The target was a YdhG-like domain-containing protein from Actinomycetota. Its site consisted mainly of strands and loops, with a cluster of aromatic side chains beside polar, glycine-containing segments.

Target sequence: MWPPCLATRGWSCQNYVVAKNEVDAYLAGCPQPQRSTLQALRASIKKILPDAEETIYYGVPAYKVEGRGVAGFASFKKHCSYFPMSGSVLVQLPNELAAFVTTKGALQFPIDKPLSHILVKKLIKTRLAEIPSKGR

Starting binder, a 120-residue nanobody: EVQLVESGGGVVQPGRSLRLSCAASGFTISDYLMHWVRQAPGKGLEWIGWILTDGEIIYNPSLKSLVTISRDDSTNTLYLQMNSLRAEDTAIYYCARALDPEIDLESAYWGKGTLVTVSS

Computed backbone of the complex, before any changes:
């Protein structure tokens, strides 16, 4: 059942906005279980970085603090990825990341197993500690 | 010295396919985020997609069905395969390397571009 319209029927309610922001739209387009898994990650990031700019940056949700990327993520067919926005964050957390597949710039995790809030916090804090030493 | 050299552009008929190459030197291509970007005549830059260091690829949703990005680490080369080309795909195509895993193209190294003209 569609929302009610005061004056018209069908799609004549042109003043209504269907999507709220670009990250909402990105997540709505993800298949399950990736959508729920990434919604959990989004919630963790927003709790840790309540003032960060949330946007779509080159096709993925990203979080910027004072113009610098701090976190991002993406849905893929066989996994999800967390982006630390730095080639040196993941190498600093070898014990915490031992069970994950990583590269310099991407942390892969299962489509149905969200990253823990504690791990997300460590990832973000590690990245924040690099700023501004990386701004040269 | 970091260098990026695009090639493979030219005039092609609508409906045909074309593969562009970006030969990289001065760095290992798999260590950096790599991008394809294009600029049509009289228009701004349009991001096509990027390839992560782990090999996953993120496309501009409007172009996803038309393009494929790949990387050959043994030849240090980035590729853009374009299919079912249309006149609106006429543009200068650039590859770029991010300075850091951040996805900010303003900090990236750019090639000089290769011109693709789709004309009957």
């Amino acid at each position: 059942m569609w929302p009610p319209c005061l004056a018209t029927r069908g799609w004549s309610c042109q003043n209504y906005v269907v999507a709220k922001n670009e990250v909402d739209a990105y997540l709505a387009g993800c298949p399950q279980p990736q959508r729920s898994t990434l919604q959990a990650l989004r919630a963790s990031i927003k709790k840790i970085l309540p003032d960060a700019e949330e946007t779509i940056y080159y096709g993925v949700p990203a979080y910027k603090v004072e113009g610098r990327g701090v976190a991002g993520f993406a849905s893929f067919k066989k996994h999800c990825s967390y982006f630390p926005m730095s080639g040196s964050v993941l190498v600093q957390l070898p014990n915490e990341l031992a069970a994950f597949v990583t590269t310099k710039g991407a942390l892969q995790f299962p489509i149905d197993k969200p990253l823990s809030h504690i791990l997300v916090k460590k990832l973000i804090k590690t990245r924040l500690a690099e700023i501004p030493s990386k701004g040269r | 010295e970091v260098q990026l050299v695009e090639s493979g552009g030219g005039v092609v008929q609508p409906g045909r396919s074309l593969r562009l190459s970006c030969a990289a030197s001065g760095f290992t291509i798999s260590d950096y985020l790599m991008h394809w970007v294009r600029q049509a005549p009289g228009k701004g830059l349009e991001w096509i997609g990027w390839i992560l260091t782990d090999g996953e690829i993120i496309y501009n949703p409007s172009l996803k069905s038309l393009v494929t990005i790949s990387r050959d680490d043994s030849t240090n080369t980035l590729y853009l395969q374009m299919n079912s080309l249309r006149a609106e795909d006429t543009a200068i195509y650039y590859c770029a390397r991010a300075l850091d895993p951040e996805i900010d193209l303003e900090s990236a190294y750019w090639g000089k571009g290769t011109l693709v003209t789709v004309s009957s």

All structures and binding outcomes described here were computed rather than measured. Numbering ran sequentially along each chain, without an antibody scheme, and each round was compared with the best design so far, called the template.

In the starting model, binder Trp47, Trp50, Ile103 and Leu105 gathered around target Tyr58, while binder Leu52, Glu56 and Ile58 lay against target Phe76. Binder Thr53 and Asp54 supplied hydrogen bonds, and binder Glu102 formed a salt bridge with target Arg127.

In round 1, once I58S in CDR2 and L105I in CDR3 were introduced, binding was expected to decrease sharply. Binder Ile58 had covered target Gly59, Val60 and Phe76, and binder Leu105 had rested on target Tyr58. The variant could not be placed reliably, so its contacts were unknown. Serine offers little nonpolar surface, but this round could not separate the two substitutions.

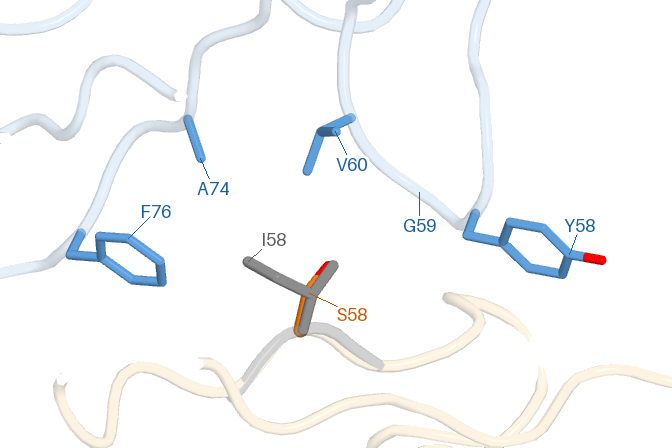
I58S laid onto the template's pose, with the old side chain gray, the new one orange and target residues, including Gly59, Val60 and Phe76, blue. Throughout, dashed lines are the polar contacts of just the one model drawn; the description keeps to bonds found in a majority of the models.

In round 2, predicted binding after L105I alone remained comparable, and the template was kept. Isoleucine met target Tyr58 as leucine had, consistent with their similar size and hydrophobicity. This pointed to I58S as the likelier cause of the preceding loss.

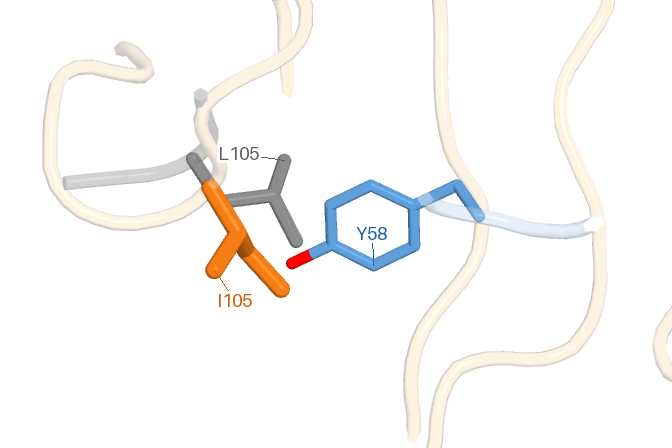
L105I beside target Tyr58.

With the template as the baseline, L105A in round 3 greatly lowered predicted affinity and was discarded. No dependable binding orientation emerged. Since leucine and isoleucine both served, alanine's methyl group was probably too small to cover the ring of target Tyr58.

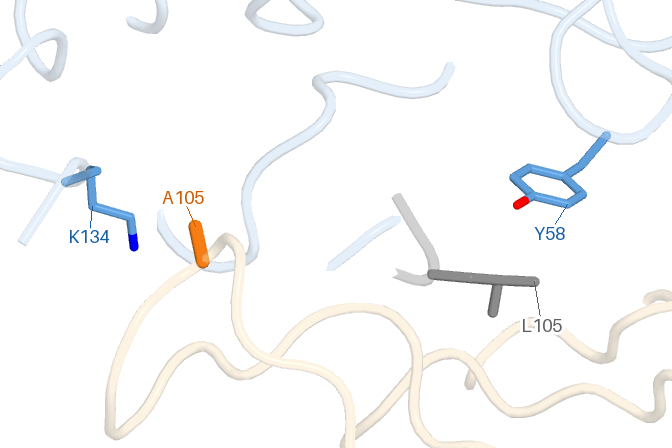
L105A laid onto the template's pose, with target Tyr58 and Lys134.

Round 4 indicated that if L33F and D54E were made, modelled binding would probably be improved, and both entered the template. In CDR1, Leu33 had lacked a steady partner, whereas Phe33 reached target Gly105. In CDR2, Asp54 had hydrogen-bonded to target Gln108, and the longer Glu54 added target His79 and Ser81. Greater reach at either position could have helped, although binder Ile103 lost its backbone hydrogen bond to target Tyr57.

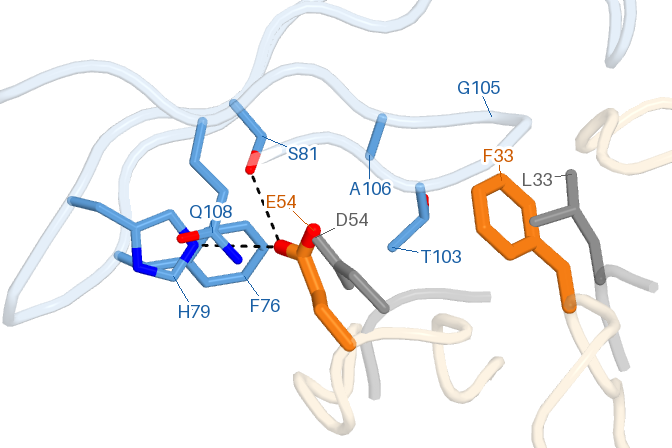
L33F and D54E near target His79, Ser81, Gly105 and Gln108.

The predicted effect of P101N in round 5 was a large rise in affinity, and this variant became the template. Binder Pro101 had touched target Gly87 and Lys104, whereas Asn101 settled against target Gly105 in a shifted pose. Binder Asp100 gained a main-chain hydrogen bond with target Gly87, and binder Glu102 a salt bridge with target Arg68. Removing the proline ring may have let CDR3 fit these loops better, with asparagine's amide suiting their polar backbone.

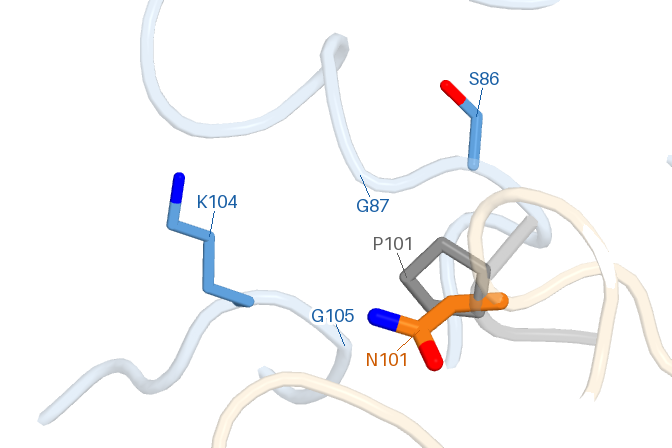
P101N with the earlier binder laid onto the new pose, near target Ser86, Gly87, Lys104 and Gly105.

Of the template and the round 6 variant carrying E56I and I58Y, the better predicted binder was the template, by a wide margin. Binder Glu56 had contacted target Phe76 and His79, but Ile56 kept only the former. The binder's new Tyr58 added target Val60 to Gly59 and Phe76, while binder Leu52 lost target Phe76. Loss of a polar neighbour for the histidine or crowding by the tyrosine could have been responsible.

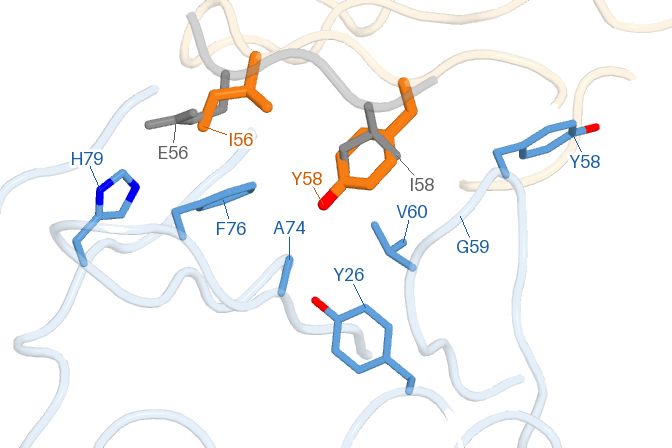
E56I and I58Y near target Gly59, Val60, Phe76 and His79.

Once E102Q was introduced in round 7, binding was expected to stay level, and the template stood. Neutral glutamine gave up the salt bridges to target Arg68 and Arg127, only grazing target Met85 and Arg127. Those charge pairs apparently added little, perhaps because the cost of shedding water offset their attraction.

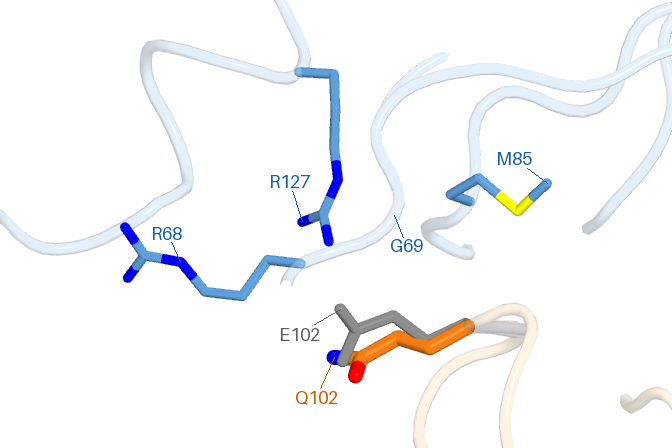
E102Q near target Arg68, Met85 and Arg127.

In round 8, modelled binding after I103G remained comparable, and the substitution was not retained. Binder Ile103 had packed against target Tyr57, Tyr58 and Met85, whereas glycine merely brushed the two tyrosines. The pose shifted, and new contacts, including binder Glu54 with target Ala106 and binder Asn101 with target Ser86, may have compensated.

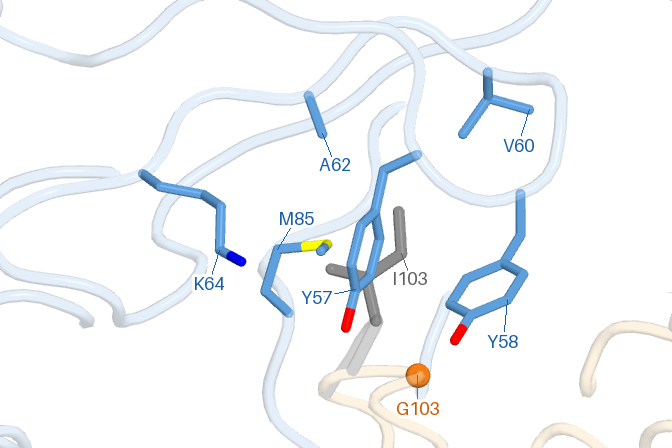
I103G near target Tyr57, Tyr58 and Met85.

Relative to the template, A98E in round 9 raised predicted affinity and was carried forward. Neither residue at this CDR3 position made steady contact with the target. Elsewhere, binder Phe33 and Ile103 both gained target Phe83, and Ile103 also reached target Val60. An indirect effect on loop shape was possible, but the contacts did not establish a cause.

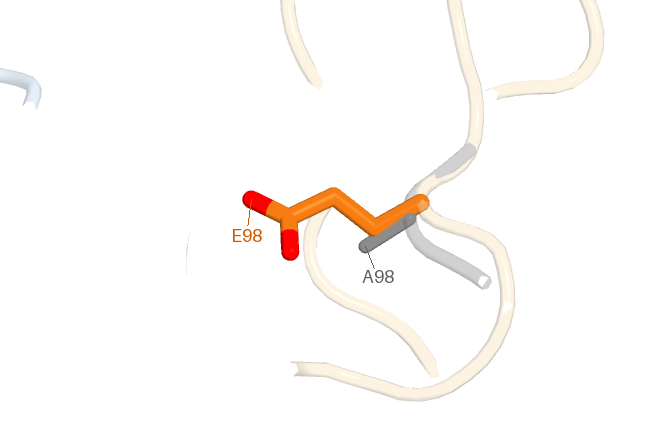
A98E, with no target residue close enough to be drawn.

Round 10 indicated that if F33L were made, computed binding would probably be compromised, so phenylalanine stayed. Its ring had lain against target Phe83 and Gly105, and leucine held neither. This reversal isolated a contribution from binder Phe33, plausibly because a broad, flat ring could span an aromatic neighbour and a glycine backbone.

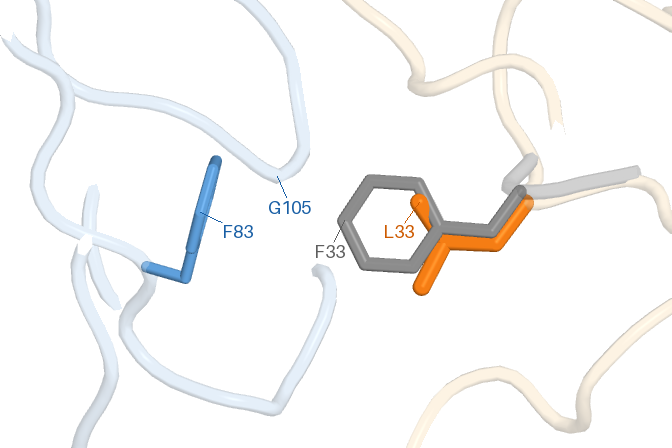
F33L beside target Phe83 and Gly105.

The predicted effect of I58L in round 11 was to leave affinity unchanged, and isoleucine was kept. Both side chains rested on target Phe76, suggesting that this binder position accepted an aliphatic group of this size with either branching pattern.

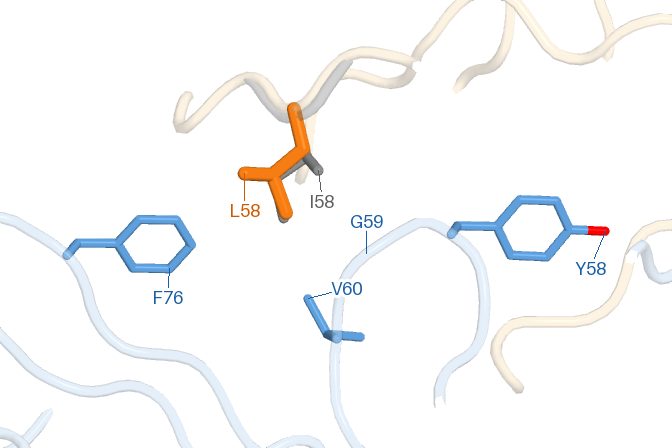
I58L with the earlier binder laid onto the new pose, near target Gly59, Val60 and Phe76.

Of the template and the D31L variant of round 12, neither was predicted to bind better, so the template remained. Binder Asp31 had leaned on target Lys104, which leucine scarcely reached. Binder Tyr32 and Thr53 formed new hydrogen bonds with that lysine, possibly making up the difference.

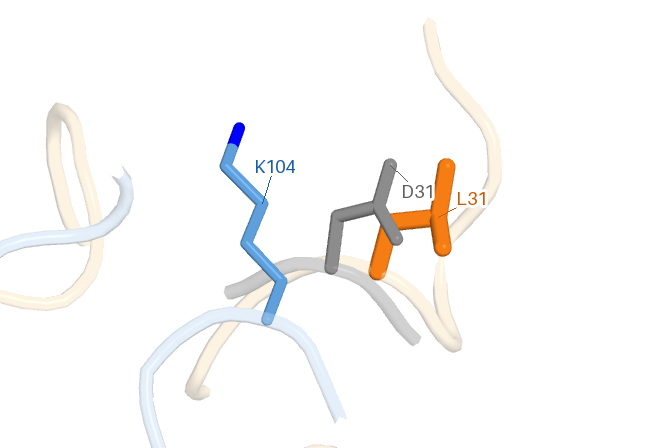
D31L beside target Lys104.

With E102D in round 13, binding was expected to stay level, and the template was again unchanged. Binder Glu102 had paired with target Arg68 and Arg127 and hydrogen-bonded to the backbone of target Gly69. The shorter aspartate instead lay against target Met85 in an altered pose. As with glutamine, the salt bridges appeared dispensable.

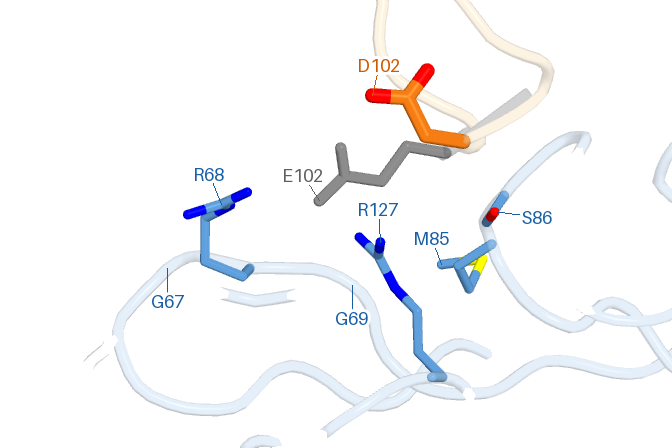
E102D near target Arg68, Gly69, Met85 and Arg127.

In round 14, predicted binding after T53N and D100Y deteriorated markedly, and neither was kept. Binder Asn53 preserved threonine's hydrogen bond to target Thr103 but lost its bond and packing with target Gly105. Binder Tyr100 still bonded to the backbone of target Gly87 but lacked aspartate's contact with target Ser86. Either larger side chain might have fitted these loops poorly, and their effects were not separated.

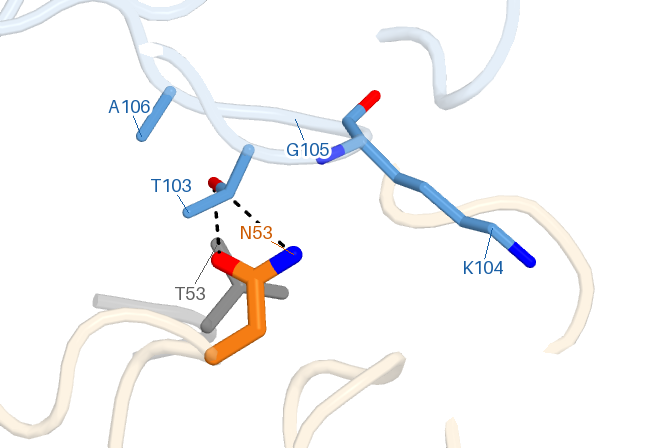
T53N near target Thr103, Lys104, Gly105 and Ala106.

Against the template, N101V in round 15 steeply lowered predicted affinity and was set aside. Binder Asn101 had sat against target Gly105, whereas valine only skimmed target Met85. The pose moved, separating binder Phe33 from target Phe83 and binder Leu52 from target Phe76. Like proline, valine is nonpolar and restricts the backbone, and either property could explain why asparagine fared better than both.

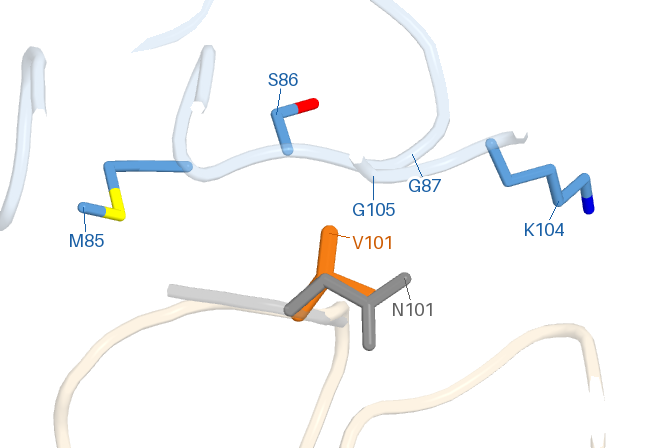
N101V near target Met85, Ser86, Gly87 and Gly105.

The best design overall came from round 9. It carried L33F, D54E, A98E and P101N and was predicted to bind far better than the start, with a confidently modelled interface.

Final sequence: EVQLVESGGGVVQPGRSLRLSCAASGFTISDYFMHWVRQAPGKGLEWIGWILTEGEIIYNPSLKSLVTISRDDSTNTLYLQMNSLRAEDTAIYYCARELDNEIDLESAYWGKGTLVTVSS

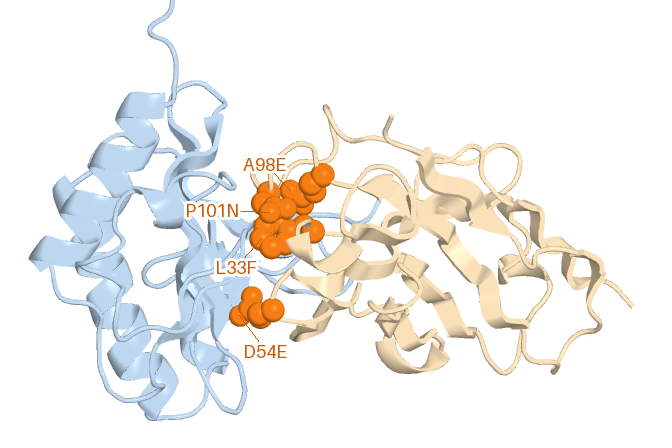
The final complex, with the target pale blue, the binder pale orange and side chains differing from the start as orange spheres.

Taken together, the predictions favored hydrophobic cover for the target's aromatic residues. Target Tyr58, contacted by binder His35, Trp47 and Trp50, called for leucine or isoleucine at binder position 105. Target Phe76, contacted by binder Leu52 and Glu56, accepted the same two side chains at binder position 58. Target Phe83 and Gly105 were better served by phenylalanine than leucine at binder position 33.

Along the polar part of the site, the predictions most clearly favored asparagine at binder position 101. The best design also used binder Thr53, Glu54 and Asp100 for hydrogen bonds, although none was tested alone, and glutamate at binder position 98 helped without steady contact. Binder positions 31, 102 and 103 tolerated the substitutions tried. The predictions argued against alanine at binder position 105, proline or valine at 101, probably serine at 58, and the pairs E56I with I58Y and T53N with D100Y.